Engineer: A lysine stands among glutamates near the start of a helix in our target, a CdiI immunity protein domain-containing protein from Pseudomonas. The binder is an antibody Fv, with each chain numbered sequentially rather than by an antibody scheme.

Target: MKLPVLSHLLGCYFHQDWPEEYFDSAEALRNMLVDEPREMHVAGVREIDEVLGFNFSEKALEHLLVQEIGCFFAPDSEGLDYAGWLRKIREVLADGLPQC

Starting design: VH: EVQLQESGPSLVKPSQTLSLTCSVTGDSITSGFWSWIRKFPGNKLEYMGYIYGRGFTYYHPSLKSRISITRDTSKNQYYLQLNSVTTEDTATYYCARDSDDYWGQGTSVTVSS VL: DIVLTQSPATLSVTPGDSVSLSCRASQSVLKLLHWYQQKSHESPRLLIKYATTRVSGIPSRFSGSGSGTDFTLSINSVETEDFGMYFCQQDFSTPYTFGGGTKLEIK

Backbone model:
Amino acid sequence: MKLPVLSHLLGCYFHQDWPEEYFDSAEALRNMLVDEPREMHVAGVREIDEVLGFNFSEKALEHLLVQEIGCFFAPDSEGLDYAGWLRKIREVLADGLPQC
Amino acid sequence: EVQLQESGPSLVKPSQTLSLTCSVTGDSITSGFWSWIRKFPGNKLEYMGYIYGRGFTYYHPSLKSRISITRDTSKNQYYLQLNSVTTEDTATYYCARDSDDYWGQGTSVTVSS
Amino acid sequence: DIVLTQSPATLSVTPGDSVSLSCRASQSVLKLLHWYQQKSHESPRLLIKYATTRVSGIPSRFSGSGSGTDFTLSINSVETEDFGMYFCQQDFSTPYTFGGGTKLEIK
Repeated sequence: MKLPVLSHLLGCYFHQDWPEEYFDSAEALRNMLVDEPREMHVAGVREIDEVLGFNFSEKALEHLLVQEIGCFFAPDSEGLDYAGWLRKIREVLADGLPQC
Repeated sequence: EVQLQESGPSLVKPSQTLSLTCSVTGDSITSGFWSWIRKFPGNKLEYMGYIYGRGFTYYHPSLKSRISITRDTSKNQYYLQLNSVTTEDTATYYCARDSDDYWGQGTSVTVSS
Repeated sequence: DIVLTQSPATLSVTPGDSVSLSCRASQSVLKLLHWYQQKSHESPRLLIKYATTRVSGIPSRFSGSGSGTDFTLSINSVETEDFGMYFCQQDFSTPYTFGGGTKLEIK
């Protein structure tokens, strides 16, 4: 499975040292939305839907996101499993960040 | 080095609850996937379930109505509870951390009148 | 449920022989297929993870190949300590499943 858009979006904004660059995940997501073109947002949604359509186990998702994509965000820090966090990212890419 | 050790009864009567403890040393159980796996007579292995993260659990669908995996992070232990056992639950039970291949030695449990 | 079918059920070999053990999945598991060895009265031991990656400390005579539905564990020049049971396991999707095993025994 090739996921070039997720590798860019999640690998670049949630790289190994992402907490040195961003205060929290909301800041990383805001920068992703602003700095990346709309076609990347759309393609990201499409790749997330493909991943979720496989019904990966959580262990498989952790391997995919961390080891294959290089996404170092820990969804547990927000009380989410990996599938839940991917759904959150999908909504952010599709609809933007929710207002507090 | 991470070490896991199962403890609990070796004999349980049908309809009772099987309770096992996995004691972990060398790492915190708040990181990684901590599982229970059993081996039936005849060398058949079954992945029963796991606990990870803030307490997210997975249970094998055939066991979901009667299995519980819990933990006590202050004791660095996690637990298997299997309700309403039958002779079909006779097996060797292992605790394991899947990501780095650490296994307990296994504990043999017989369900018999 | 994803069924993993291992063949053959038993392999009888002389030390020094090279062998291949097969594991077939009922649907694609990508490369999320792992190989374990279990000797009598021991816990399972992971040999190969993610179809092809040999675990640290595992002798180089063990290798894995395949993806999707068709996987092979190869042992080049079997040694006496290699006899025992071999299981494949998938964690692609729940429920996680094991193959029925291949027994490697001395001829």

Analyst: Every structure and binding effect here is a computational prediction, with no experimental measurement behind it.

Engineer: Take light Y50L, in CDR-L2. What does the tyrosine touch, and does the variant bind better or worse?

Analyst: The starting design has no reliable pose, so I can't assign contacts. Predicted binding drops. The variant has no reliable pose either, leaving the cost of losing the ring and hydroxyl unexplained.

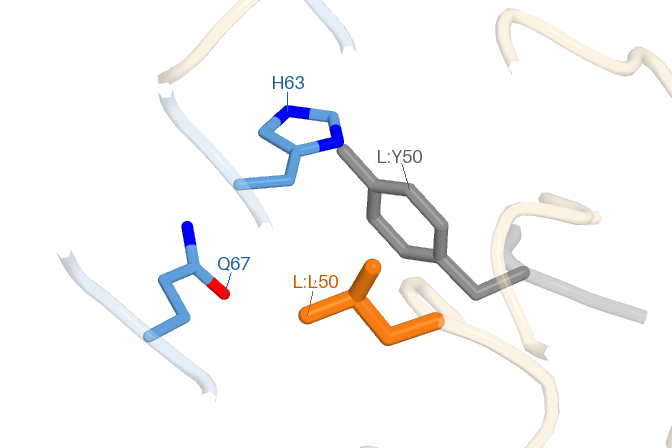
Light Y50L near target His63 and Gln67, with the old side chain gray, the new one orange and target residues blue. The close-ups each come from a single predicted structure, whose polar contacts are dashed; the discussion ignores those that don't recur across predictions.

Engineer: Where does heavy G53T, in CDR-H2, stand relative to the start?

Analyst: The glycine's contacts are likewise unknown. The variant is predicted to fall behind, and its placement stays uncertain. Threonine restricts a backbone more than glycine does, which may not suit this loop.

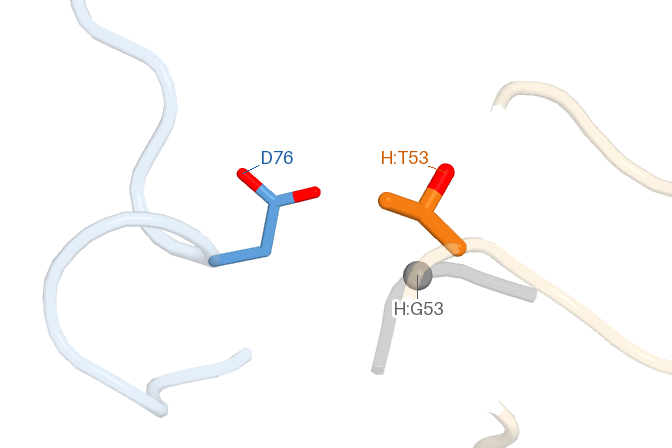
Heavy G53T with target Asp76.

Engineer: Does it bind better with heavy D98F, replacing a CDR-H3 aspartate whose partners we can't yet see?

Analyst: No, it is predicted to be worse. An acid becomes a bulky, uncharged ring, but without a trustworthy pose I can't say which change matters.

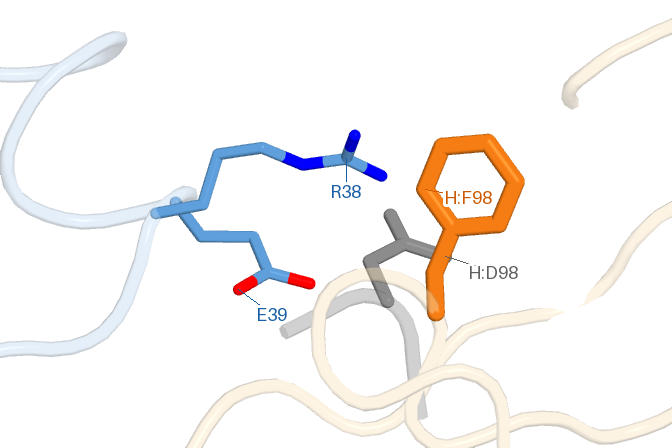
Heavy D98F with target Arg38 and Glu39, the old binder laid onto the new pose.

Engineer: Rate light V29I, at a CDR-L1 valine with no known contacts: helps, hurts or neutral?

Analyst: It helps in the prediction, and this variant becomes the working design. The complex now has a usable pose, although light Ile29 makes no steady contact with the target. The extra carbon may support the loop from within; direct contacts don't explain the gain.

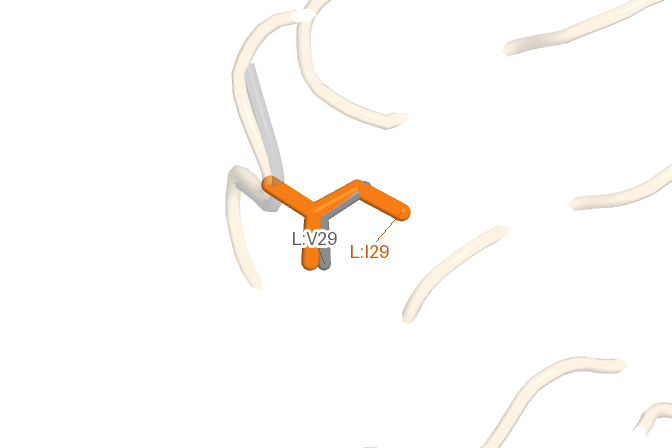
Light V29I, with no target residue close enough to draw.

Engineer: I'm deciding whether to order heavy D98E on that background. Better or worse?

Analyst: Heavy Asp98 packs against target Lys59, with a salt bridge and a backbone hydrogen bond to it. With glutamate, predicted binding improves, so we carry it forward. The salt bridge remains, though the residue's other contacts go. Heavy Tyr50 now packs on the lysine and heavy Ser99 hydrogen-bonds to it, while light Asp91 stops packing there. The longer acid probably lets the lysine settle differently among its partners. A need for negative charge would also fit the phenylalanine result.

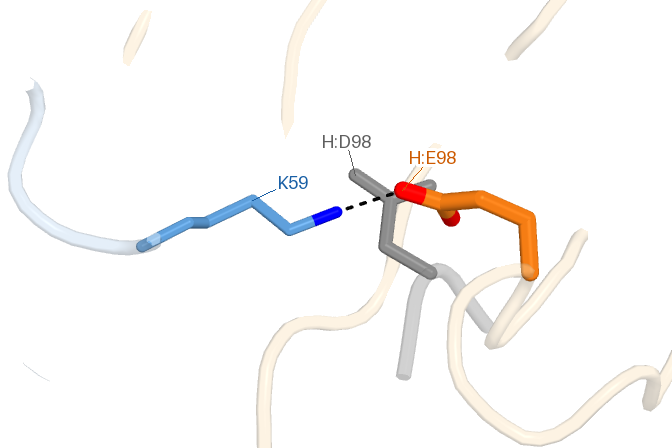
Heavy D98E with target Lys59.

Engineer: Heavy Tyr50, in CDR-H2, now rests against target Lys59. Where does Y50W stand?

Analyst: Behind the working design, as modelled. Tryptophan packs on target Glu58 and Lys59, and heavy Tyr47 gains a hydrogen bond to the lysine. But hydrogen bonds from heavy Ser99 to target Lys59 and light Tyr96 to target Ser57 disappear. The larger ring seems to disturb its neighbours.

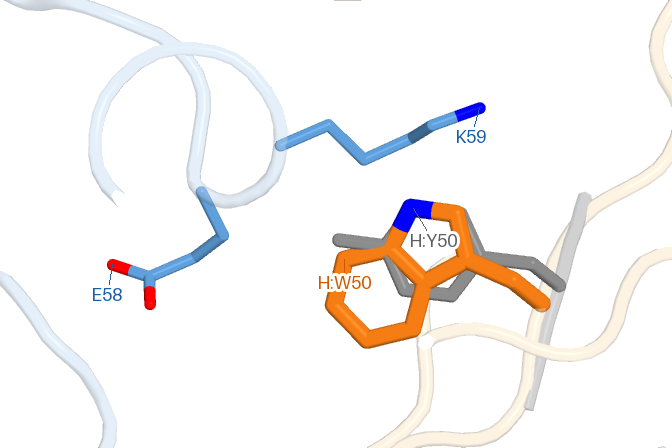
Heavy Y50W with target Glu58 and Lys59.

Engineer: Light Phe92, in CDR-L3, packs on target Phe54 and Phe56, and its backbone hydrogen-bonds to that of target Ser57. Is binding better with F92W?

Analyst: No, the prediction is worse. Tryptophan keeps target Phe56 and adds hydrogen bonding to Ser57, but loses Phe54. Light Leu30 and Leu32 also come off target Phe56, while heavy-chain contacts shift around target Asp76 and Tyr82. I infer that the bigger ring breaks up a snug hydrophobic cluster.

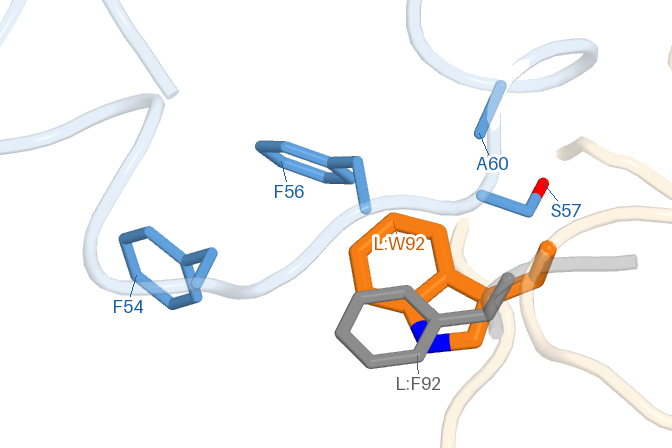
Light F92W with target Phe54, Phe56, Ser57 and Ala60.

Engineer: Light Tyr96, also in CDR-L3, hydrogen-bonds to target Ser57 and packs on it and Lys59. How do you rate Y96S?

Analyst: It is expected to hurt. Serine has no lasting target contact, and heavy Ser99 loses its bond to target Lys59. Heavy Tyr47, light Asp91 and light Thr94 pick up contacts, apparently without compensating. Serine offers a hydroxyl, but probably lacks the reach the ring provides.

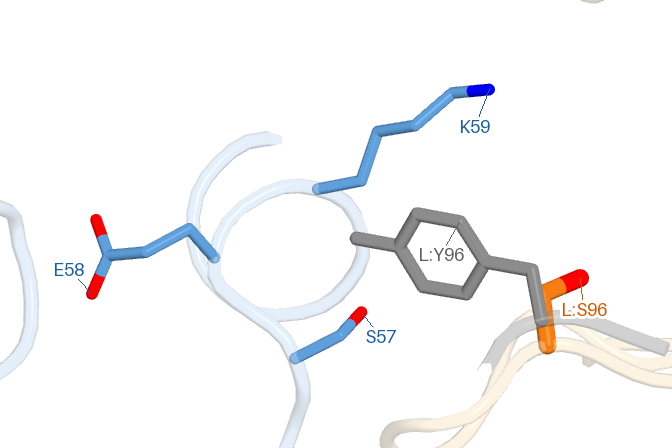
Light Y96S with target Ser57, Glu58 and Lys59.

Engineer: Back at heavy Tyr50, which packs on target Lys59, would Y50S bind better or worse?

Analyst: Predicted binding drops sharply, and the complex no longer has a dependable pose. Serine may leave a gap beside the lysine. With tryptophan also behind, tyrosine looks like the better-fitting size.

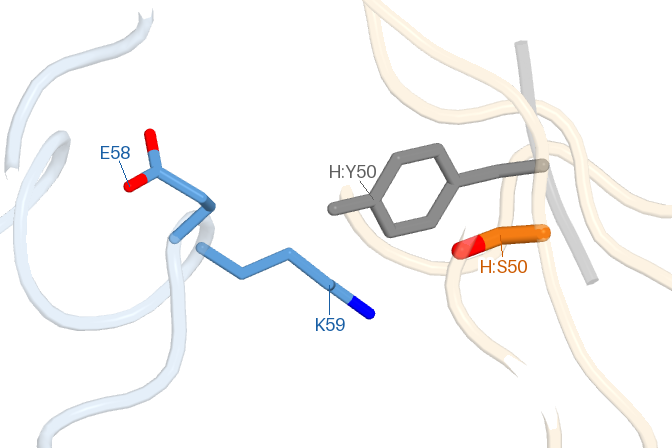
Heavy Y50S with target Glu58 and Lys59.

Engineer: Heavy Tyr52, in CDR-H2, packs on target Tyr82. Where does Y52H land?

Analyst: Behind, by the prediction. Histidine only grazes target Glu62 and Asp76. Heavy Arg54 gains a salt bridge to target Asp76 and light Leu30 gains packing on target Phe54. However, heavy Phe56 leaves target Leu80 and Asp81, and light Tyr96 loses its bond to target Ser57. The smaller, more polar ring may brace this loop less well.

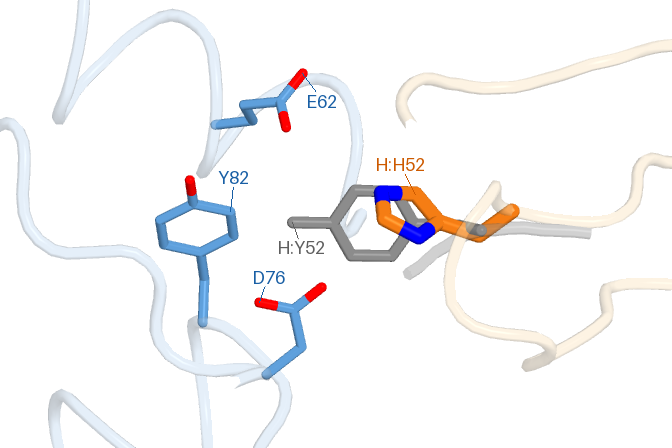
Heavy Y52H with target Glu62, Asp76 and Tyr82.

Engineer: That heavy Phe56, in CDR-H2, lies against target Leu80 and Asp81. Does F56Y bind better?

Analyst: No, it is predicted to be far worse, with no credible pose. Only a hydroxyl is added. It might be crowded or buried without a partner against that target loop, but there are no contacts to confirm this.

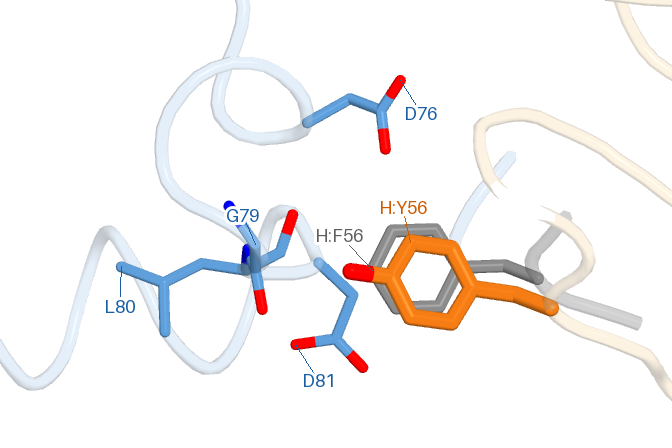
Heavy F56Y with target Asp76, Gly79, Leu80 and Asp81.

Engineer: Heavy Phe33, in CDR-H1, packs across target Glu58, Lys59 and Glu62. Does F33R help or hurt?

Analyst: It hurts badly in the model, and the pose becomes unreliable. The glutamates might seem to invite arginine, but the lysine would repel it. More generally, a flat ring probably covers the carbon stems of these charged side chains in a way arginine cannot.

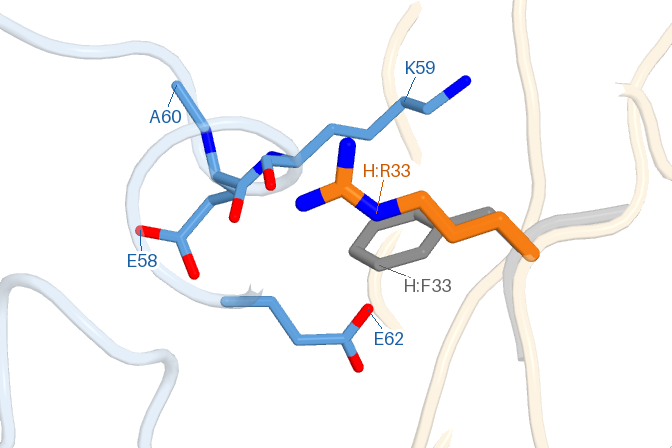
Heavy F33R with target Glu58, Lys59, Ala60 and Glu62, the variant laid onto the earlier design's pose.

Engineer: Light Thr94, in CDR-L3, just brushes target Ser57. Would T94D improve binding or reduce it?

Analyst: Binding is predicted to improve, so this mutation joins the working design. Aspartate packs on target Ser57, and light Asp91 regains packing on target Lys59. Meanwhile heavy Tyr50 stops packing on the lysine, and the hydrogen bonds from heavy Ser99 and light Tyr96 go. Closer contact with the serine or extra negative charge near the lysine may help, but this mixed exchange doesn't fully explain the gain.

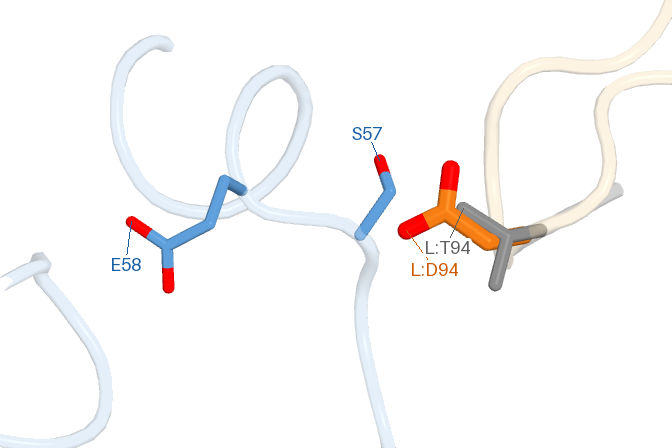
Light T94D with target Ser57 and Glu58.

Engineer: Heavy Phe33 still covers target Glu58, Lys59 and Glu62. Where does F33P stand against the new working design?

Analyst: Far behind in predicted binding, with no settled pose. Proline could distort the loop, but like arginine it also removes the aromatic face, which is the simplest explanation for both results.

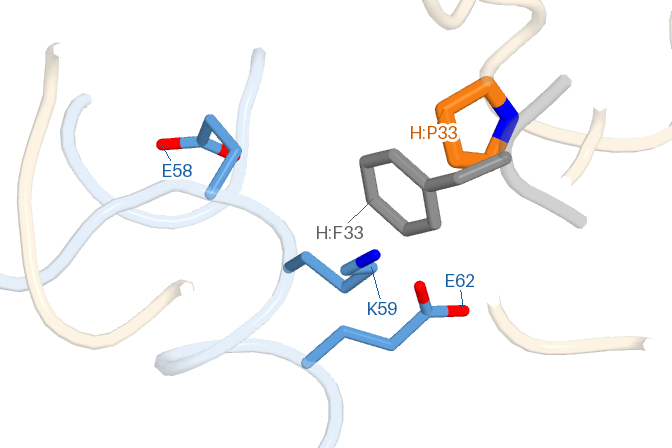
Heavy F33P with target Glu58, Lys59 and Glu62.

Engineer: Heavy Tyr58, in CDR-H2, has no steady target contact. Is binding better with Y58T?

Analyst: No, it is predicted to be about the same, so we keep tyrosine. Threonine makes no steady contact either, suggesting that this position lies outside the binding surface.

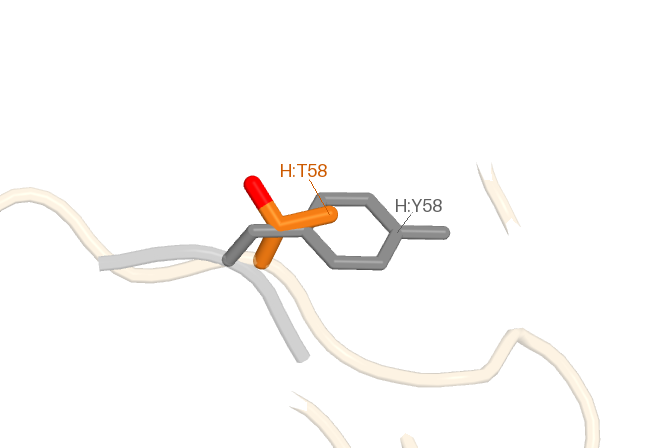
Heavy Y58T, with no target residue near enough to draw.

Engineer: Heavy Tyr50 now only grazes target Glu58. Rate Y50K.

Analyst: It hurts, according to the prediction. The new lysine just skims target Ser57, and heavy Glu98 loses its salt bridge to target Lys59, only packing against it. A second positive charge may upset that pairing. Taken with tryptophan and serine, this suggests that tyrosine shapes the pocket even when it hardly touches the target.

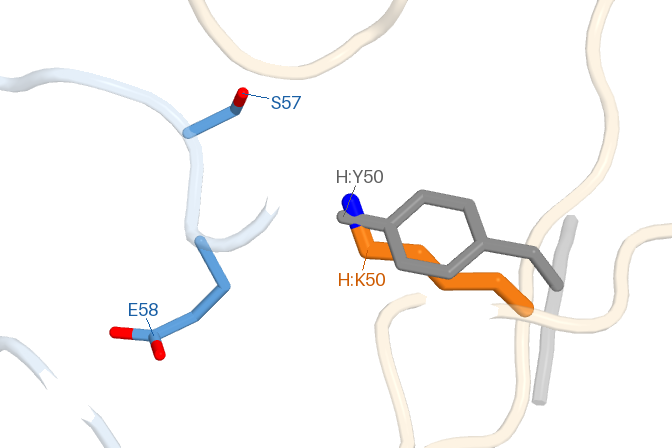
Heavy Y50K with target Ser57 and Glu58.

Engineer: Light Leu30, in CDR-L1, packs on target Phe54 and Phe56. Is L30S better or worse?

Analyst: Predicted binding falls steeply. Serine makes no sustained contact, light Leu32 slides from target Phe56 to Ala60, and light Asp91 loses its salt bridge to target Lys59. Light Ser93 gains a hydrogen bond to the backbone of target Asn55. A small polar residue probably cannot hold the two rings, and the disturbance spreads to the lysine.

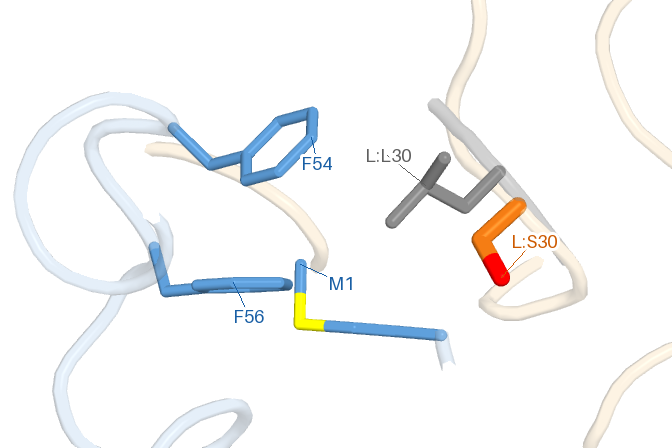
Light L30S with target Met1, Phe54 and Phe56.

Engineer: Which design comes out best overall?

Analyst: The one with light V29I/T94D and heavy D98E. It is predicted to bind far better than the start, with moderate confidence in the modelled interface.

Final design: VH: EVQLQESGPSLVKPSQTLSLTCSVTGDSITSGFWSWIRKFPGNKLEYMGYIYGRGFTYYHPSLKSRISITRDTSKNQYYLQLNSVTTEDTATYYCARESDDYWGQGTSVTVSS VL: DIVLTQSPATLSVTPGDSVSLSCRASQSILKLLHWYQQKSHESPRLLIKYATTRVSGIPSRFSGSGSGTDFTLSINSVETEDFGMYFCQQDFSDPYTFGGGTKLEIK

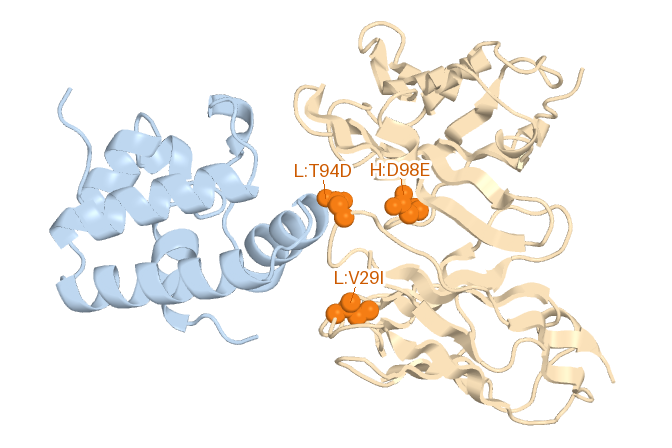
The final complex, with the target pale blue, the binder pale orange and side chains that differ from the start as orange spheres.

Engineer: So what does this target want from a binder?

Analyst: The predictions favor acids and aromatic rings around target Lys59. Heavy Glu98 and light Asp91 form salt bridges to it, heavy Phe33 and light Tyr96 pack against it, and heavy Tyr50 appears to support the pocket. Target Phe54 and Phe56 suit a hydrophobic cluster of light Leu30, Leu32 and Phe92. Target Ser57 takes backbone hydrogen bonds from light Asp91 and Phe92, with light Asp94 packed alongside.

Around that core, heavy Phe56 covers target Leu80 and Asp81, heavy Arg54 meets target Asp76, and heavy Tyr52 now packs on target Glu58. Light Tyr50 packs on and hydrogen-bonds to target His63, which may explain the earlier leucine result. Away from direct contact, isoleucine is favored at light 29, while heavy 58 tolerates threonine.

The predictions argue against positive charge at heavy 33 or 50, tryptophan at heavy 50 or light 92, a hydroxyl on heavy Phe56, and replacing heavy Gly53 with threonine. They also favor keeping the contacting rings and light Leu30 over smaller side chains.